The target was the copper homeostasis protein CutC from Actinomycetes.

Target sequence: MSGPAPSPLALEIAVTGPAGARVARDGGADRVELCSALELGGVTPSQGLVEAVAAVGPPVQVLIRCRPGDFVYDADEIALMVREEHHVVGAGAGGDDVGAHTERGTLDTQALRRLVAAAHEAAATAGRPVQVSL

Starting minibinder: MRVIVPLSKEQLQKLFELHRRVKENPSEETKKAFYDYVKELVVKYFKEKGLDKEILEEILDKLDKGEGEDFISFSGGVIDEDVNDNFYFN

Backbone model:
Amino acid sequence: MSGPAPSPLALEIAVTGPAGARVARDGGADRVELCSALELGGVTPSQGLVEAVAAVGPPVQVLIRCRPGDFVYDADEIALMVREEHHVVGAGAGGDDVGAHTERGTLDTQALRRLVAAAHEAAATAGRPVQVSL
Amino acid sequence: MRVIVPLSKEQLQKLFELHRRVKENPSEETKKAFYDYVKELVVKYFKEKGLDKEILEEILDKLDKGEGEDFISFSGGVIDEDVNDNFYFN
């Protein structure tokens, strides 16, 4: 209608393994998002799966979600997901996707700060930048 | 909020083609074709799932401004042959 079109949307394709990652790569995706158990809404994939998908080529965002169900996590679950972030970044992830809610359904900003901090710590350990998506 | 839009194989192939055309020839016409299709996919998904219309309008407005990256990723379709699905895209 008016003016030129905006810059193109970066194209991210959700995948569950190397075969899907190759399809995304060959189609020209800018990155992939990797999870396991998609039929349950997705959970954190294994370190070996992260390694295999990272080797395909496109940058990999890894879902960090320790269990299906809601996003209202207790302290042990947050600690578990902090550990998962370190493992997936160490396995070659270019970043991760995190989420947490309060019991009232609002953003759990304290939990999210911990998860974001863990991603940055993992990046420092790996010597690579990472991207965190909330 | 992150929104994952599932796509059929045909929708994914078309999305890839339109995206590639923008990368190869960034012009008003190629970008519009890509964004129009992205908007079509998002509208269809929200309608099918009965999702919040006010959220949809916010997403469409951000797409018109080139800010949709924060809200949308895509998944591919299921390869439908009554076996397992080799493409789970969210």
């Amino acid at each position: 209608m008016s003016g030129p079109a905006p810059s193109p949307l970066a194209l991210e394709i959700a995948v569950t393994g190397p075969a899907g990652a190759r399809v995304a790569r060959d189609g020209g995706a800018d990155r992939v998002e990797l999870c396991s158990a998609l039929e349950l809404g997705g959970v954190t994939p294994s370190q070996g799966l992260v390694e295999a998908v990272a080797a395909v080529g496109p940058p990999v965002q890894v879902l960090i979600r320790c269990r299906p169900g809601d996003f209202v996590y207790d302290a042990d679950e947050i600690a578990l997901m902090v550990r998962e972030e370190h493992h997936v970044v160490g396995a070659g992830a270019g970043g991760d996707d995190v989420g947490a809610h309060t019991e009232r359904g609002t953003l759990d900003t304290q939990a999210l700060r911990r998860l974001v901090a863990a991603a940055h710590e993992a990046a420092a350990t790996a010597g690579r930048p990472v991207q965190v998506s909330l | 909020m992150r929104v994952i839009v599932p796509l059929s194989k045909e929708q994914l192939q078309k999305l890839f083609e339109l995206h590639r055309r923008v990368k190869e020839n960034p012009s008003e016409e190629t970008k519009k074709a890509f964004y129009d299709y992205v908007k079509e996919l998002v509208v269809k998904y929200f309608k099918e799932k009965g999702l919040d219309k006010e959220i949809l309008e916010e997403i469409l407005d951000k797409l018109d401004k080139g800010e949709g990256e924060d809200f949308i990723s895509f998944s591919g379709g299921v390869i439908d042959e009554d076996v397992n699905d080799n493409f789970y895209f969210n």

All structures and binding effects here were computed, not measured, and may be mistaken.

## Round 1

Introducing H19K/F74R/Y88F was predicted to lower binding sharply. In the binder's first helix, Lys19 formed a salt bridge with target Asp30 but lost histidine's hydrogen bond to the Gly28 backbone. In the second strand, Arg74 gave up phenylalanine's packing against target Leu11 and its backbone pairing with Glu12 and Ala14, reaching Glu12 and Asp97 by charge instead. Loop residue 88 moved from target Leu38 to Glu33 as the binder shifted. The new salt bridges apparently could not replace the lost packing and pairing.

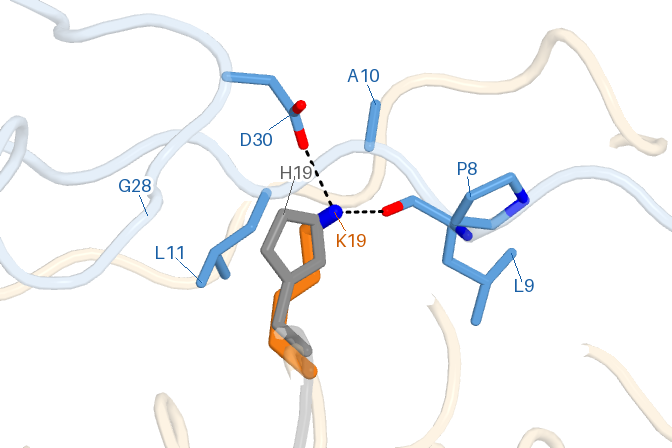
H19K near target Leu9, Leu11, Gly28 and Asp30, with the old side chain gray, the new one orange and target residues blue. Throughout, dashed lines are the polar contacts of just the one model drawn; the text goes by what most predictions agree on, which may be fewer bonds.

## Round 2

F16L/Y88V on the binder: predicted binding far down against the current lead, still the starting design. Phe16, in the first helix, had rested against target Leu11, Ile13 and Gly27, and Tyr88 against Leu38. With both rings replaced by smaller side chains, the binder could not be placed reliably. Lost hydrophobic surface was a plausible cause.

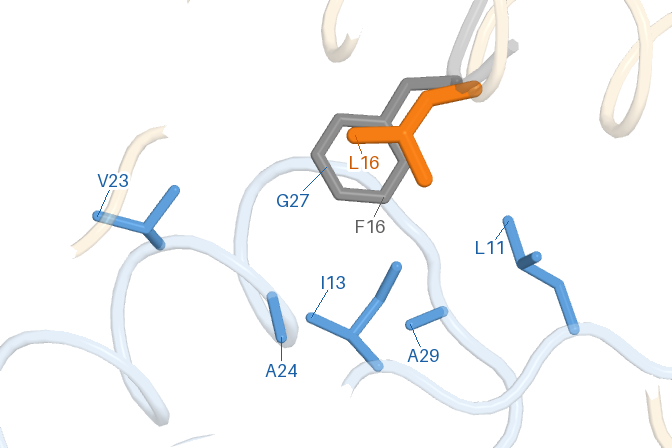
F16L beside target Leu11, Ile13, Val23 and Gly27.

## Round 3

Predicted binding with E28I/K31Q held about level, and the lead was unchanged. Neither of these second-helix residues had touched the target consistently. The binder shifted and Gln31 grazed target Pro6, Ser7 and Pro8, while Ile28 found no lasting partner.

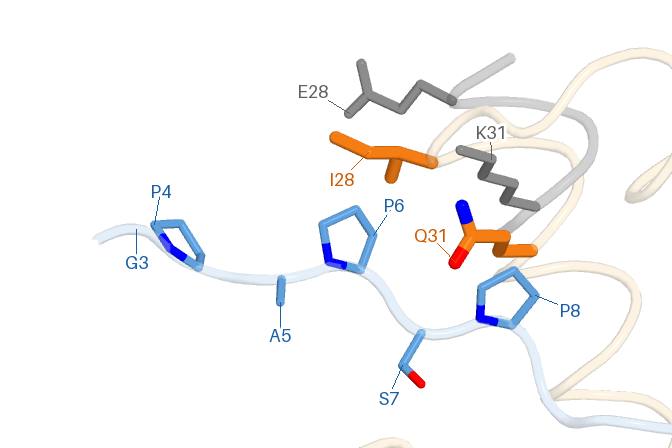
K31Q and E28I with the target stretch from Gly3 to Pro8.

## Round 4

Relative to the current lead, R2K/F16M/E69Y greatly weakened the modelled association. Lys2, near the binder's N-terminus, kept the salt bridge to target Glu12 and added Glu33 and Asp97. Met16 touched target Ile13, Ala24 and Gly27 but lost Leu11, and Tyr69 in the fourth helix only skimmed Leu9 and Ala10. Binder Tyr88 left Leu38 as the pose moved. Losing the Phe16 ring was again a suspect, though not tested alone.

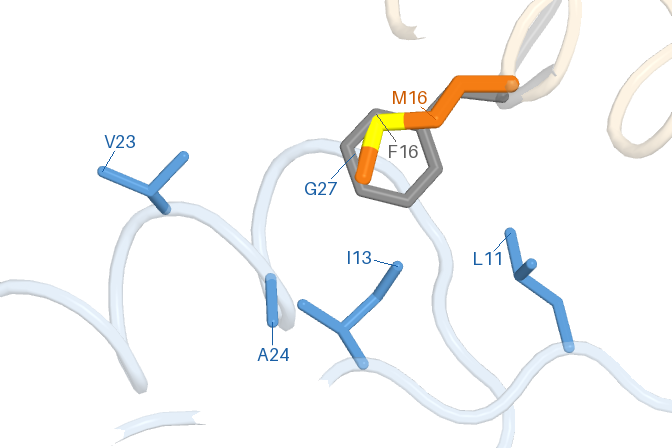
F16M among target Leu11, Ile13, Ala24 and Gly27.

## Round 5

Introducing S75M/Y88M was predicted to raise binding, and this became the current lead. Ser75, in the second strand, had only brushed target Ala14. In the adjusted pose, methionine lay against both Ala14 and Leu38, while residue 88 let go of Leu38. A longer nonpolar side chain on the strand probably covered this patch better than the loop tyrosine had.

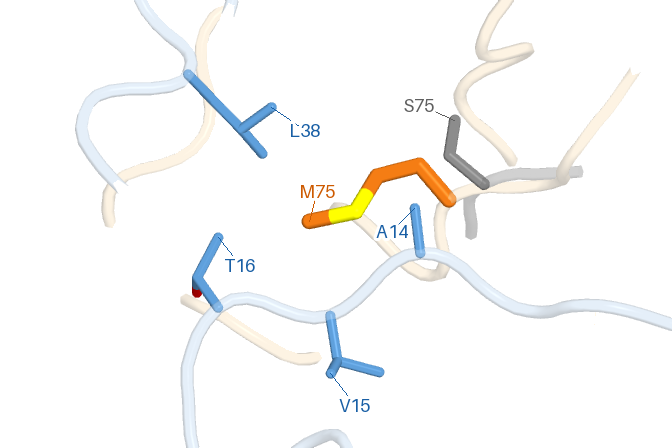
S75M with target Ala14, Val15, Thr16 and Leu38.

## Round 6

L15M/F16W/I79V on the binder: predicted binding steeply down against the current lead. Leu15, in the first helix, had touched target Leu11, Phe16 had fitted among Leu11, Ile13, Val23 and Gly27, and loop residue Ile79 had met Val23. No trustworthy placement emerged afterward. Tryptophan may have been too bulky for that site, but the other edits could also have contributed.

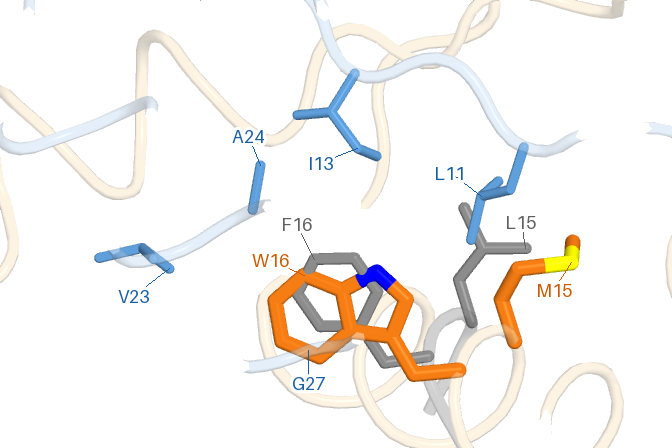
F16W and L15M near target Leu11, Ile13, Val23 and Gly27.

## Round 7

Predicted binding with E69M/F89Y improved, and both edits were carried forward. Glu69 had made only glancing contact with target Ala10, whereas Met69 settled against Leu11 as the binder shifted. Near the C-terminus, residue 89 traded packing against target Leu63 for a light touch on Phe71. The likelier source of the gain was methionine joining the hydrophobic cluster around Leu11.

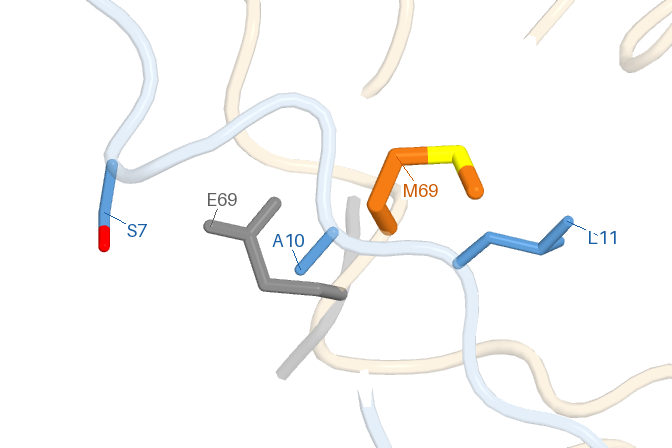
E69M next to target Ser7, Ala10 and Leu11.

## Round 8

Relative to the current lead, N84D/M88I did not appreciably alter the modelled association, and the pair was set aside. Both positions lay in the binder's C-terminal loop, with no persistent target contact before or after.

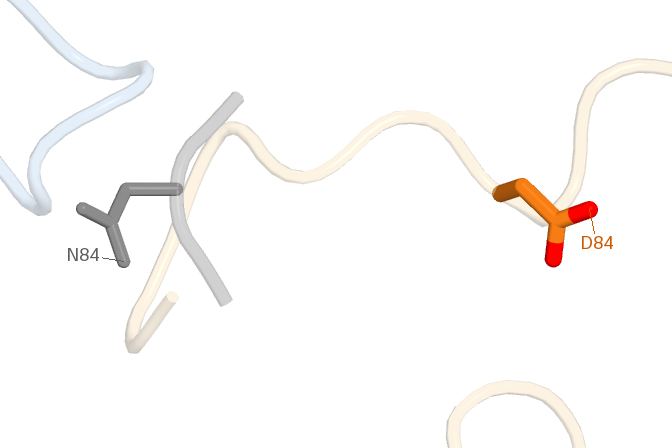
N84D, with the old binder overlaid on the new pose and no target residue near enough to draw.

## Round 9

Introducing S73N/N84I was predicted to lower binding. Ser73, in the second strand, had hydrogen-bonded to target Glu12 and Glu33; asparagine still touched Glu12 but made neither bond. The binder moved, bringing Ile84 and Val83 to target Leu38 while its Lys23 lost the Gly28 backbone and its Lys31 lost Leu9. Serine's short hydroxyl seemed to suit the glutamates better than a longer amide.

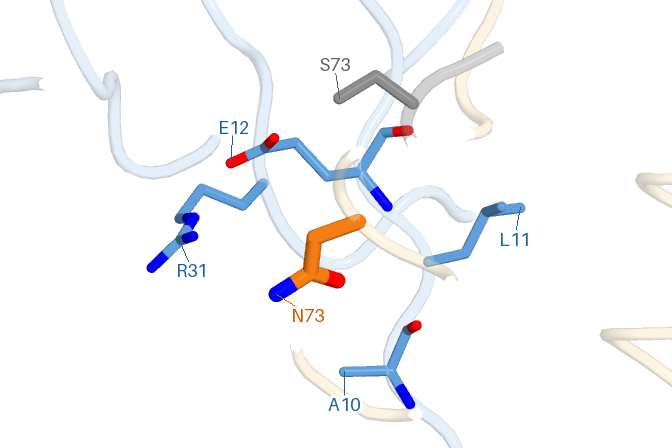
S73N near target Leu11, Glu12 and Arg31, with the old binder overlaid on the new pose.

## Round 10

R2K/I79D/N84D on the binder: predicted binding up against the current lead, which it replaced. Lys2 kept arginine's salt bridges to target Glu12 and Asp97, dropped Glu33, and stayed near the like-charged Arg31. Loop positions 79 and 84 had no stable contacts before or after, so the contacts did not explain the gain. R2K's presence here did suggest that it was not the main problem in round 4.

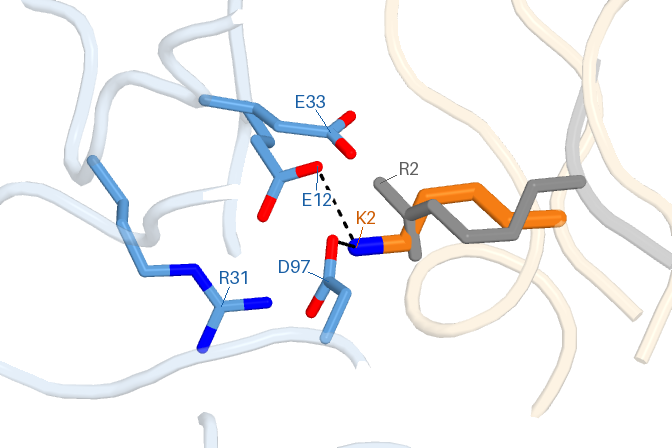
R2K with target Glu12, Arg31, Glu33 and Asp97.

## Round 11

Predicted binding with Y35W/S73A worsened greatly. Tyr35, in the second helix, had hydrogen-bonded to the backbone of target Pro8 and leaned on Leu9; tryptophan merely grazed Pro8. Ala73 lost serine's hydrogen bonds to target Glu12, Glu33 and the Ala14 backbone. The binder shifted, and its Ile4 left Ala14. Each edit removed a hydroxyl, and either could have driven the drop.

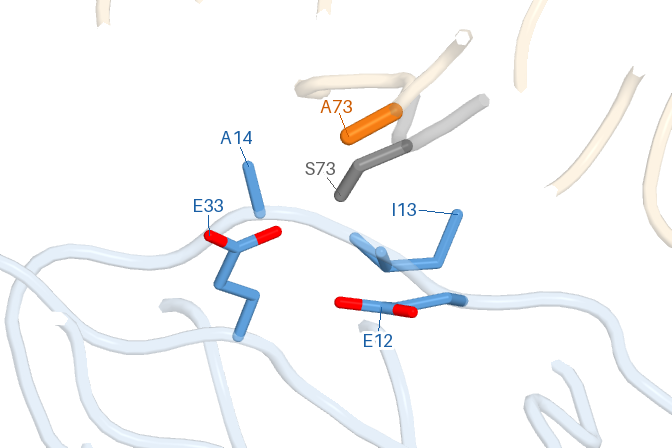
S73A beside target Glu12, Ile13, Ala14 and Glu33.

## Round 12

Relative to the current lead, E81M/F87H left the modelled association about the same and was not kept. Loop position 81 stayed clear of the target. His87 lost phenylalanine's contacts with target Leu38 and Gly41, which suggested that this loop packing contributed little.

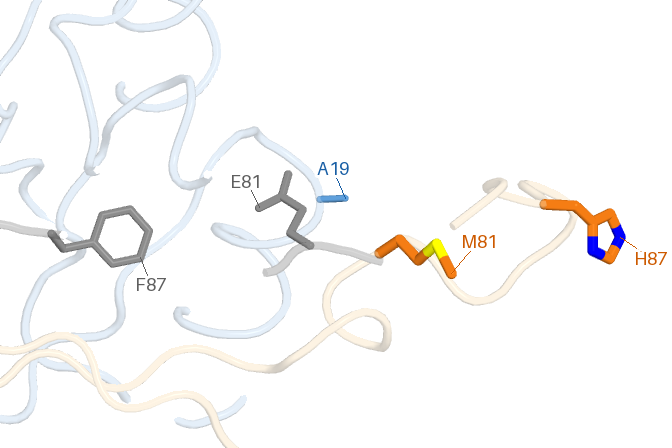
F87H and E81M with target Ala19, the old binder overlaid on the new pose.

## Round 13

Introducing D70H/M75F was predicted to leave binding intact, so the lead stood. His70, in the fourth helix, sat more firmly against target Pro6 than aspartate had. Phe75 covered target Ala14 and Leu38 just as methionine did, so this patch appeared to accept either large hydrophobic side chain.

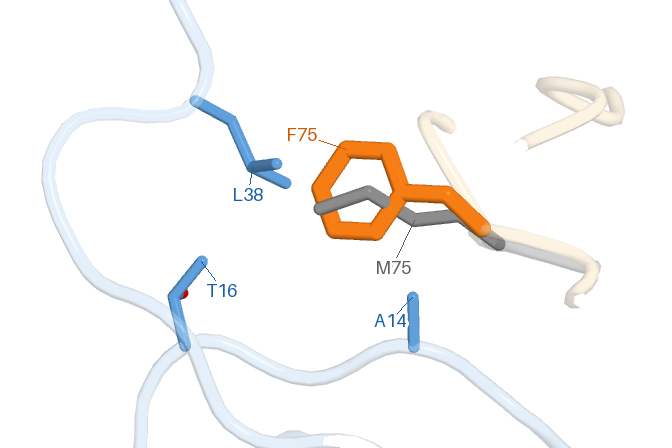
M75F against target Ala14, Thr16 and Leu38.

## Round 14

H19M/V22Y on the binder: predicted binding down against the current lead. Met19 lay against target Leu9 and Leu11 but could not reproduce histidine's hydrogen bonds to Asp30 and the Gly28 backbone. A turn along the helix, Tyr22 kept valine's contact with Leu9. Binder Met69 also lost Leu11. The missing hydrogen bonds offered the simplest explanation.

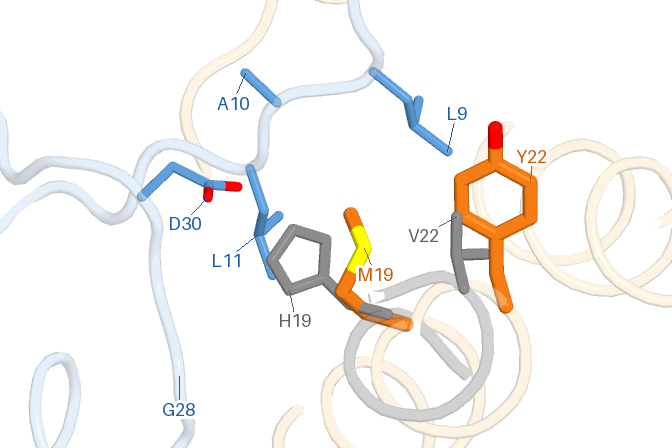
H19M and V22Y near target Leu9, Leu11, Gly28 and Asp30.

## Round 15

Predicted binding with F16L/F74M worsened severely. Both phenylalanines had pressed against target Leu11, with Phe16 also reaching Ile13, Val23 and Gly27, and Phe74 pairing its backbone with Glu12 and Ala14. The edited binder had no dependable docking position. Although the replacements were hydrophobic, they probably lacked the breadth and rigidity of the rings.

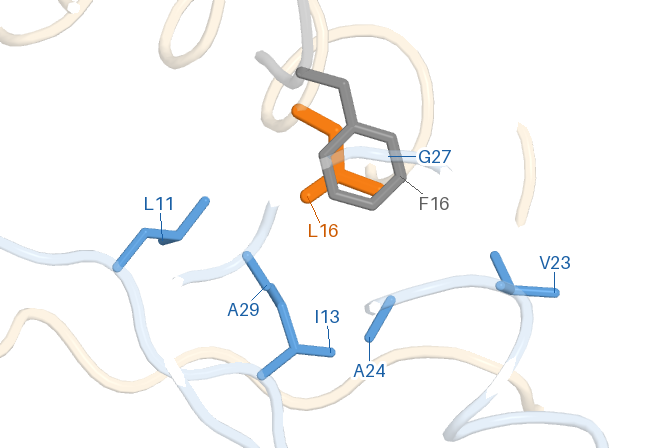
F16L with target Leu11, Ile13, Val23, Ala24 and Gly27.

## Round 16

Relative to the current lead, V22Y/M88Y made little difference to the modelled association and was not adopted. Tyr22 again preserved the contact with target Leu9, and residue 88 lost only a faint touch on Phe71. This tolerance of Tyr22 pointed to H19M as the likely cause of the decline in round 14.

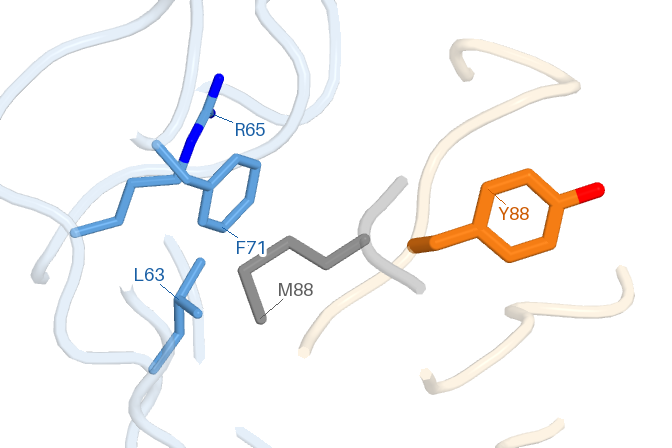
M88Y with target Leu63, Arg65 and Phe71.

## Round 17

Introducing K31E/V78G was predicted to leave binding essentially unchanged, and the lead remained. Glu31 touched target Leu9 as lysine had, suggesting that the contact relied on the side chain's carbon stretch and not its charge. Loop position 78 had no regular partner as valine or glycine.

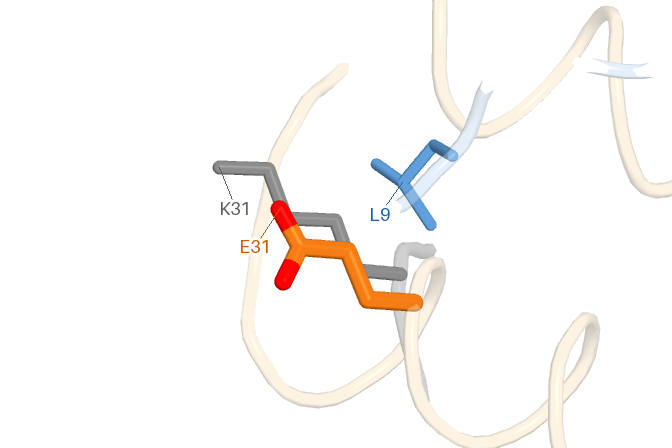
K31E beside target Leu9.

## Final design

The best design was the lead from round 10, carrying R2K/E69M/S75M/I79D/N84D/Y88M/F89Y. It was predicted to bind far better than the start, with a confidently modelled interface.

Final sequence: MKVIVPLSKEQLQKLFELHRRVKENPSEETKKAFYDYVKELVVKYFKEKGLDKEILEEILDKLDKGEGMDFISFMGGVDDEDVDDNFMYN

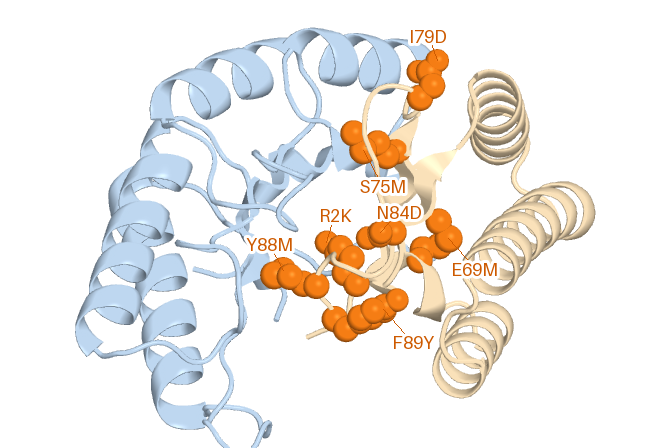
The final complex, with the target pale blue, the binder pale orange and side chains that differ from the start as orange spheres.

The predictions favored a hydrophobic cluster around target Leu11, built from binder Leu15, Phe16, Met69 and Phe74. Every variant replacing Phe16 or Phe74 fared far worse, although always alongside other edits. Phe74 also paired its backbone with the target strand at Glu12 and Ala14. Next door, position 75 favored a large nonpolar residue, methionine or phenylalanine, over target Ala14 and Leu38. Binder Val22, Phe34 and Tyr35 covered target Leu9.

Around this core, the predictions favored well-placed polar groups: His19 and Lys23 toward target Gly28 and Asp30, the Ser73 hydroxyl toward Glu12 and Glu33, the Tyr35 hydroxyl toward the Pro8 backbone, and a positive charge at position 2 near Glu12 and Asp97. They argued against resizing the core rings, trading them for charges, or removing the hydrogen bonds at 19, 35 and 73. Binder positions 22, 28, 31 and 70 and much of the C-terminal loop tolerated the substitutions tried.